# Fitting a minibinder to the surface of RimI

A binder for this site on RimI, the ribosomal protein S18 acetylase from Bacillaceae, must handle two kinds of chemistry at once. A target helix displays phenylalanines among lysines and arginines, with a strand and several loops alongside. Covering the rings means placing nonpolar side chains next to charged groups that are costly to strip of water.

Target sequence: MLDFRIEKITNLASIDLTLLMKESNENGFRFTERLVNDFINGKNTFNQRGEGFYGVFNEEGVIIAIGGINIDPFANDPQIGRIRRFYVLKEYRRKGIGRFLINKILFDARKTFKEVVLHTETEDADQFYTSLGFSKSTSYQNSTHHIKLKLFMQKLYNPE

Starting minibinder, 66 residues: MEEEIEKLYEELKKEYKPNLAKVVRNIFLDDYRETKGKKFPGSPEYMEELKEYAKMFLSHPEFRKQ

This is the structural model for those sequences.
Amino acid sequence: MLDFRIEKITNLASIDLTLLMKESNENGFRFTERLVNDFINGKNTFNQRGEGFYGVFNEEGVIIAIGGINIDPFANDPQIGRIRRFYVLKEYRRKGIGRFLINKILFDARKTFKEVVLHTETEDADQFYTSLGFSKSTSYQNSTHHIKLKLFMQKLYNPE
Amino acid sequence: MEEEIEKLYEELKKEYKPNLAKVVRNIFLDDYRETKGKKFPGSPEYMEELKEYAKMFLSHPEFRKQ
């Protein structure tokens, strides 16, 4: 239903991702195994300045959506973040959960990043991100969309 | 500022489902507490930004009361 919790996840290994992994693999999205392996071996724990990994949980405590943000590895600029590993279970789509999750990620990202980029290839994803304020752009390597965050950390920490 | 966030939460509950208004309140409280004294000490501009962010978080038809 619409009762959900959103949490920043600090120990991905402690989260039961079985349903997400099963569904994503059945639909050709095999990134969940790489996500778990990269976390466990320390390759990517979403722990650099400004990074984070998030989960959405239903009333029963089952994780029903995930998404994260890394410093963009292609831009050589720590103020550019990249959304990665975004997935919402089919049963929970079109209920605003994905929108809420991305907005939470962007809300936190404003503290560190000036801009957020991502790569997607489907028309549905294009429409989704465009509706959130992303623009289509090839300005950044390996990116299809970007959004400039209006709040700057400098403005917030720079009293007159 | 925490009192102003609670007032915003009470306003949000009038239009939006209470659980989702609560999630937004908690996001704003955590943000304020994490950055207290650096970002948000009582600025009128900050409360207007929070109101805009609340609309952003709750801009889906499924979040409104029936």

All structures and effects described here come from computation, not from experiment. Each mutant is built from, and compared with, the best design so far, called the reference. Mutations are always in the binder, whose second and third helices supply most of the contacts.

## Target Phe107 and its basic neighbors

The first mutant has methionine in place of Ile27, asparagine in place of Asp31, histidine in place of Lys38 and arginine in place of Glu49. It is predicted to be severely damaging. In the binder's second helix, Asp31 forms salt bridges with target Arg110 and Lys111, which neutral asparagine cannot keep. Met27 loses target Phe100, His38 makes no lasting contact, Arg49 only grazes the target, and the binder shifts. The lost charge is a plausible cause, though the four changes cannot be separated.

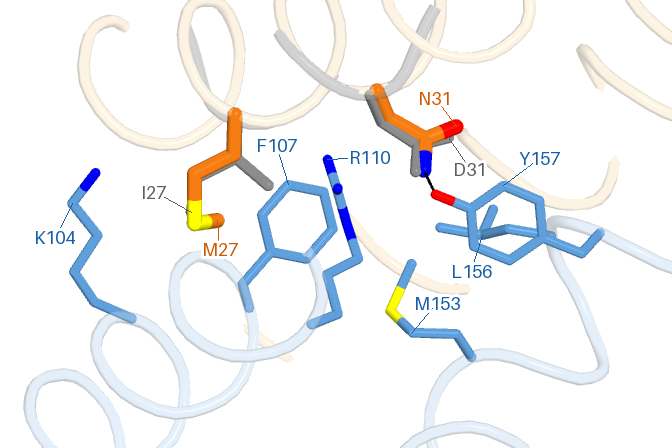
Asparagine in place of Asp31 and methionine in place of Ile27 near target Lys104, Phe107 and Arg110, with the old binder laid onto the new pose (old side chains gray, new ones orange, target residues blue). Dashes in these pictures mark polar contacts in a single prediction; a bond that most other predictions lack is treated as absent in the text.

Valine in place of Ile27, glutamate in place of Asp31, tryptophan in place of Lys39 and aspartate in place of Glu62 are together predicted to destabilize the complex. Glu31 keeps both salt bridges, and Trp39 adds packing on target Lys111. However, Val27 misses target Phe100, and the shorter Asp62 gives up target Leu2 and Lys95. These losses may outweigh the gains.

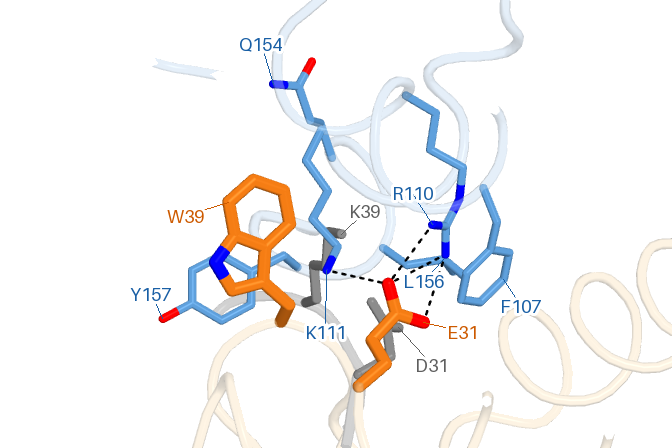
Glutamate in place of Asp31 and tryptophan in place of Lys39, with target Phe107, Arg110, Lys111 and Tyr157.

On its own, glutamine in place of Asp31 is predicted to be highly damaging. No reliable binding arrangement emerges, so new contacts cannot be described. An amide can form hydrogen bonds but offers no countercharge to target Arg110 and Lys111, which suggests that this position needs an acid.

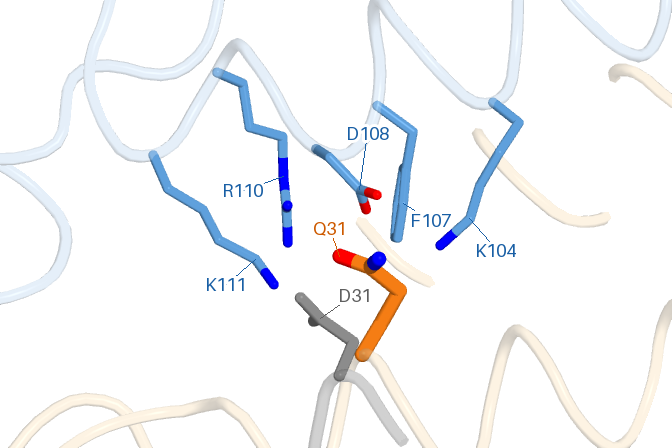
Glutamine in place of Asp31, laid onto the reference pose beside target Phe107, Arg110 and Lys111.

A strong destabilization is predicted for alanine in place of Phe28. In the reference, this second-helix ring lies against target Phe107, and without it the model cannot place the binder with confidence. A methyl group presumably covers too little of the target ring, although Phe28 may also support the binder's own fold.

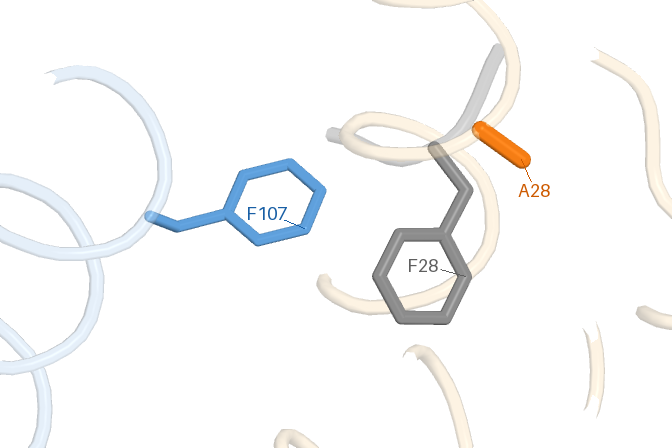
Alanine in place of Phe28, laid onto the reference pose next to target Phe107.

## The target strand and the nonpolar patch

Glutamine in place of Val23 is predicted to be advantageous. Valine at this second-helix position packs against target Phe100. Glutamine instead reaches the target's N-terminal strand, hydrogen bonding to the backbone of Phe4 and Ile6 and resting against Arg5. Its amide can both donate and accept, a likely reason that it suits exposed backbone. Farther away, binder Thr35 and Tyr46 pick up target Tyr157 and Met153, and binder Glu52 forms a salt bridge with target Lys150. This mutant becomes the reference.

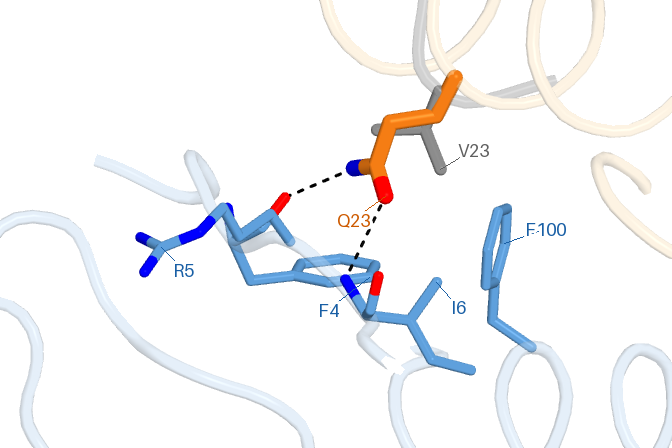
Glutamine in place of Val23, with target Phe4, Arg5, Ile6 and Phe100.

With tryptophan in place of Ile27 and leucine in place of Phe40, the prediction is that the pair is tolerated. Trp27 keeps target Phe100 and Lys104 but trades Phe107 for Ile6. In the binder's loop, Leu40 keeps target Leu156 and loses Met153. There appears to be room for a larger side chain at 27, but the pair brings no net benefit and is not retained.

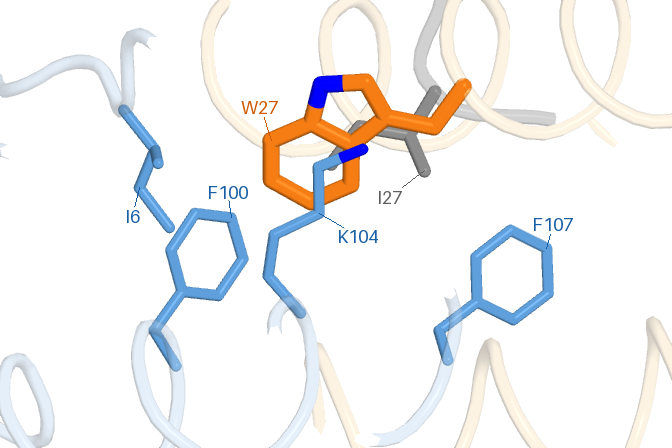
Tryptophan in place of Ile27, with target Ile6, Phe100, Lys104 and Phe107.

Leucine in place of Lys17, combined with lysine in place of Leu50, is predicted to destabilize the complex severely. The binder has no dependable placement. Loop residue Lys17 makes no persistent contact in this reference, whereas third-helix Leu50 packs on target Phe107. A charge introduced at that nonpolar contact is the likelier cause, though neither mutation is tested alone.

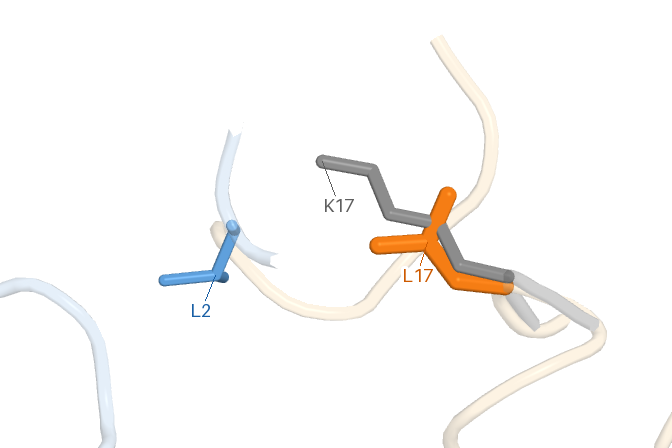
Leucine in place of Lys17, laid onto the reference pose near target Leu2.

## Target Arg110 and the flanks of the site

The mutant with lysine in place of Glu49 and asparagine in place of Tyr53 is predicted to be damaging. In the reference, both third-helix residues touch target Arg110, and Glu49 forms a salt bridge with it. Lys49 lies against target Phe152 instead, while the small Asn53 keeps only target Phe107. The bridge from binder Glu52 to target Lys150 also disappears. Stripping Arg110 of both an acid and an aromatic neighbor probably accounts for the result.

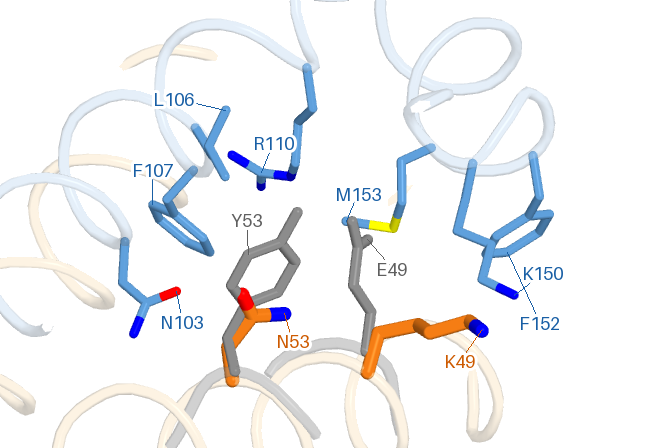
Lysine in place of Glu49 and asparagine in place of Tyr53, with target Phe107, Arg110, Phe152 and Met153.

Asparagine in place of Thr35 and serine in place of Glu62 are predicted to leave stability essentially unchanged. At the end of the second helix, Asn35 gives up target Tyr157 and only brushes Lys111 and Met153. Loop residue Ser62 exchanges packing on target Lys95 for a hydrogen bond to its backbone. Both peripheral positions seem accommodating, and the reference stands.

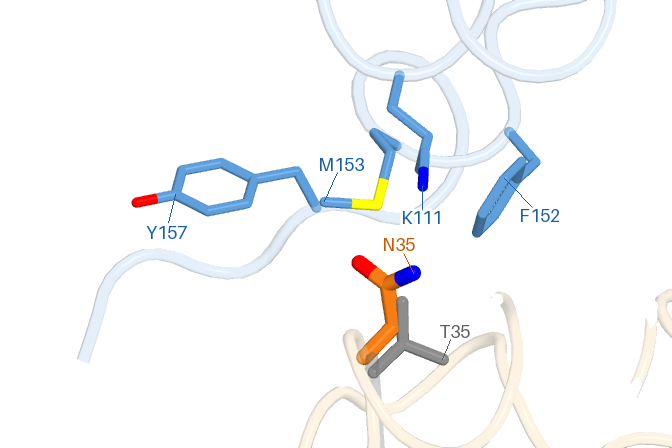
Asparagine in place of Thr35, with target Lys111, Met153 and Tyr157.

Together, glutamate in place of Asp31 and tryptophan in place of Tyr53 are predicted to stabilize the complex. Glu31 preserves the bridges to target Arg110 and Lys111. Trp53 keeps target Phe107 and Arg110, and its broader ring also reaches Asn103 and Leu106. Binder Tyr46 gains target Leu156, although binder Glu34 loses its bridge to target Lys111. The wider coverage by tryptophan is an attractive explanation, but its share is not isolated. Both mutations pass into the new reference.

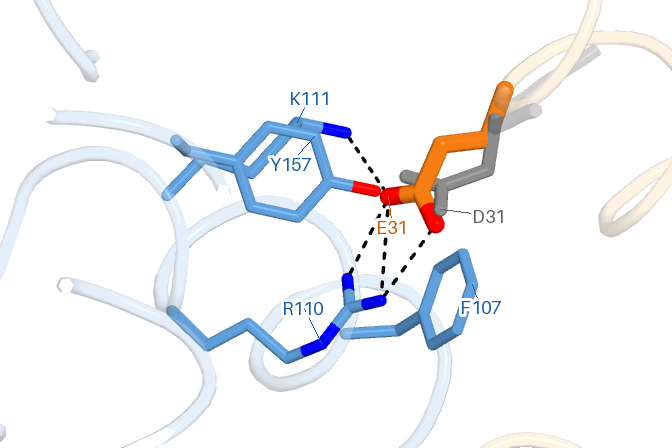
Glutamate in place of Asp31, with target Phe107, Arg110 and Lys111.

## The central aromatic contacts

Asparagine in place of Thr35, now with leucine in place of Phe57, is predicted to be tolerated. Third-helix Phe57 spans target Phe100, Asn103, Lys104 and Phe107, and leucine retains all but the last. Asn35 touches target Leu156 instead of Tyr157. Some neighboring packing is lost too, including that of binder Trp53 on target Asn103, at no evident cost. The reference is unchanged.

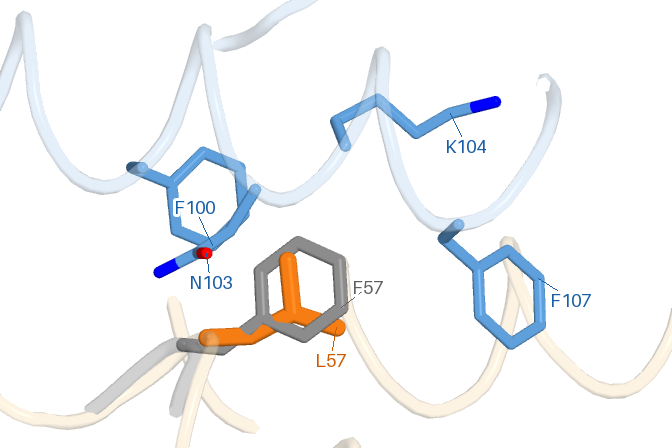
Leucine in place of Phe57, with target Phe100, Asn103, Lys104 and Phe107.

Destabilization is predicted for serine in place of Phe28 together with aspartate in place of Glu45. Ser28 loses target Phe107 and finds no other partner. Third-helix Glu45 only skims target Phe152, so shortening it removes little. As with alanine, the missing ring at 28 is the probable cause, although the penalty is milder in this background.

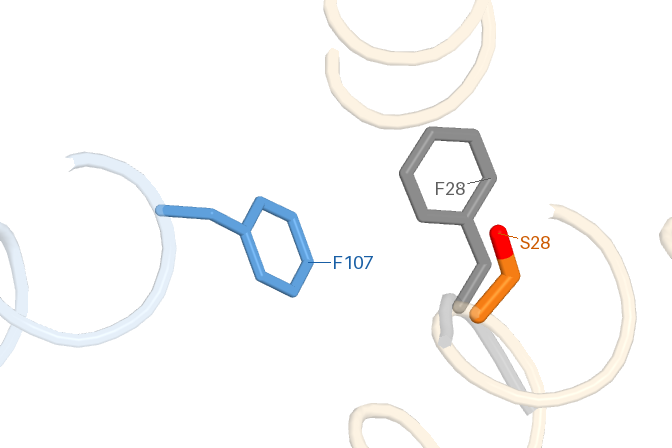
Serine in place of Phe28, next to target Phe107.

Taken alone, leucine in place of Phe57 is predicted to be neutral, and it is not adopted. Again it holds target Phe100, Asn103 and Lys104 while releasing Phe107. Binder residues 27, 28 and 53 still cover that ring, which may explain why an aliphatic side chain suffices at 57.

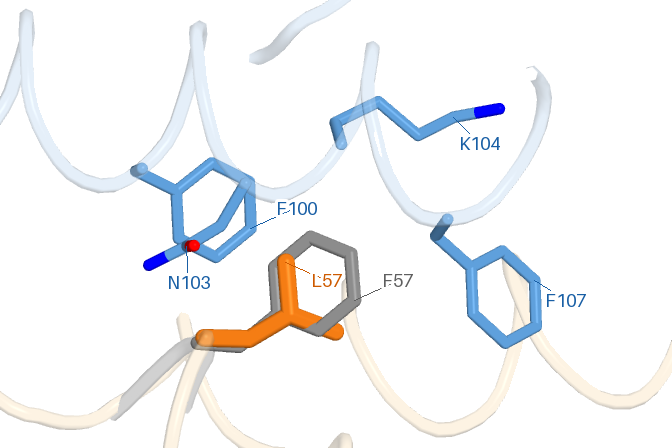
The single mutation, leucine in place of Phe57, with target Phe100, Asn103, Lys104 and Phe107.

## The target's N-terminus and the loop at Gly96

A mutant carrying histidine in place of Lys17, glutamate in place of Tyr46, threonine in place of His60 and valine in place of Glu62 is predicted to be damaging. Just beyond the third helix, His60 packs on target Lys95 and Gly96 and hydrogen bonds to the Gly96 backbone. Threonine gives this up to touch target Arg99. Glu46 trades target Met153 and Leu156 for Phe152, His17 meets target Met1, and Val62 stays on target Lys95. The losses at 46 and 60 are both credible causes.

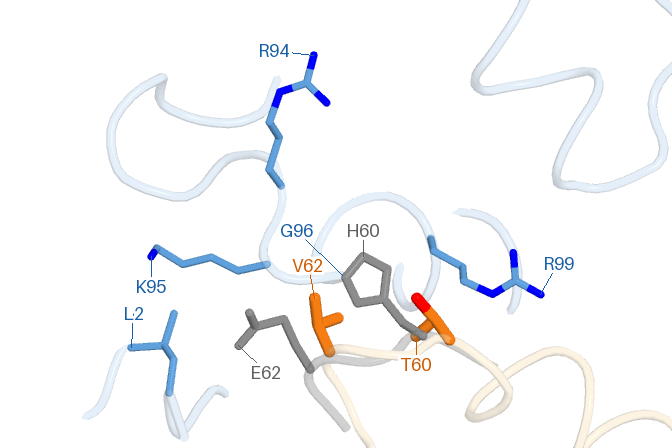
Threonine in place of His60 and valine in place of Glu62, with target Lys95, Gly96 and Arg99.

Methionine in place of Leu20, asparagine in place of Thr35, histidine in place of Gly42 and leucine in place of Phe57 are jointly predicted to be advantageous. Near the start of the second helix, Leu20 touches target Phe4, while the longer, flexible methionine also reaches Met1 and Phe100. Asn35 and His42 have no stable target contacts, and Leu57 packs as before. Binder Gln23 adds target Phe100 and binder Phe40 adds target Lys111, although binder Glu31 now lies near the like-charged target Asp108. Because the mutations at 35 and 57 were neutral together, Met20 is the most plausible contributor, but His42 cannot be excluded. All four enter the reference.

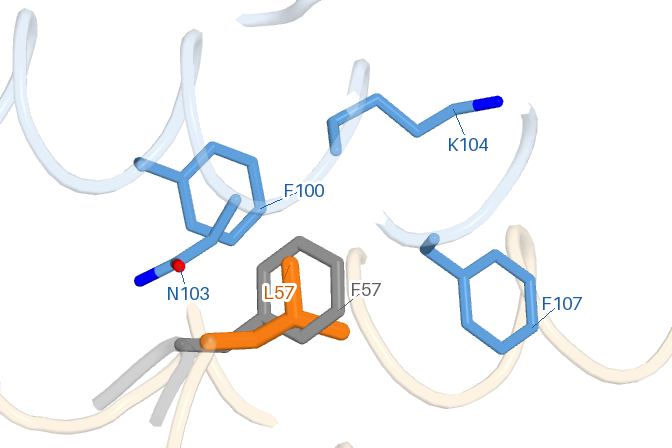
Leucine in place of Phe57 in this mutant, with target Phe100, Asn103, Lys104 and Phe107.

Glycine in place of Met20, valine in place of Ile27, isoleucine in place of Glu49 and isoleucine in place of Glu52 are collectively predicted to destabilize the complex. Gly20 hardly touches target Phe4 and Phe100, and Ile49 cannot form the salt bridge to target Arg110. Binder Ser59 and His60 also lose their hydrogen bonds to target Arg99 and Gly96. Val27 keeps the partners of isoleucine this time, and Ile52 gains target Leu156, so the changes at 20 and 49 seem more likely to be responsible.

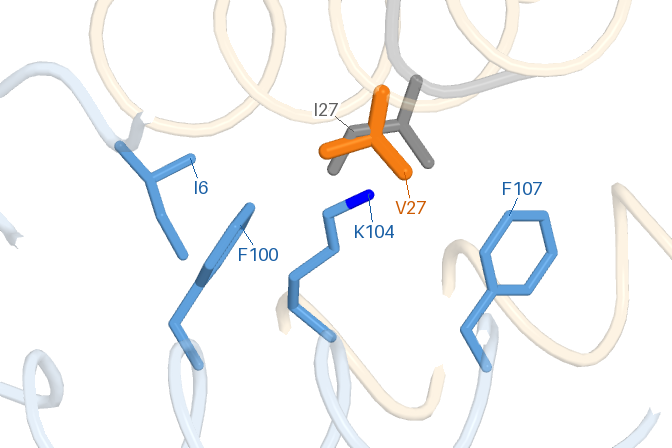
Valine in place of Ile27, with target Ile6, Phe100, Lys104 and Phe107.

## The whole interface

The best design overall is the last reference, which carries Met20, Gln23, Glu31, Asn35, His42, Trp53 and Leu57. Its modelled interface is confident, and its complex is predicted to be much more stable than the starting one.

Final sequence: MEEEIEKLYEELKKEYKPNMAKQVRNIFLDEYRENKGKKFPHSPEYMEELKEWAKMLLSHPEFRKQ

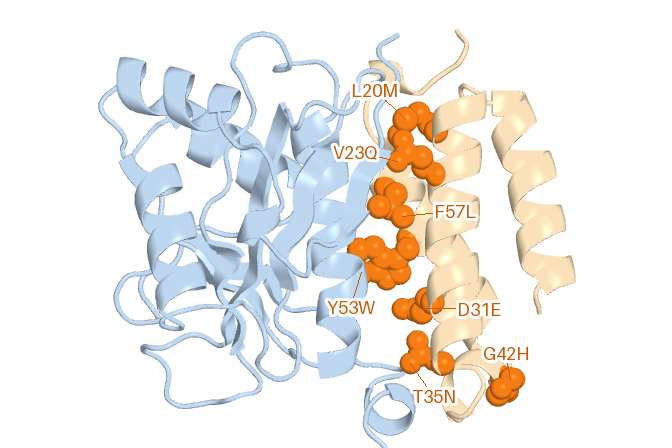
The final complex, with the target pale blue, the binder pale orange and side chains that differ from the start as orange spheres.

The predictions favor a binder that covers target Phe100 and Phe107 with nonpolar side chains and pairs the neighboring positive charges with acids. Around target Phe107, this means phenylalanine at binder position 28, leucine at 50 and a large aromatic residue at 53. Toward target Phe100, they favor a long hydrophobic side chain at 20, while accepting isoleucine or tryptophan at 27 and phenylalanine or leucine at 57. The preferred polar partners are an acid at 31 for target Arg110 and Lys111, glutamine at 23 for the strand backbone and, less certainly, glutamate at 49 for Arg110 and histidine at 60 for Gly96. Binder positions 35 and 62 appear more permissive.

The clearest changes to avoid are a neutral amide at 31 and a small residue at 28. On the evidence of combined mutations only, the predictions also disfavor glycine at 20, loss of the acid at 49, lysine at 50 and a small polar residue at 53.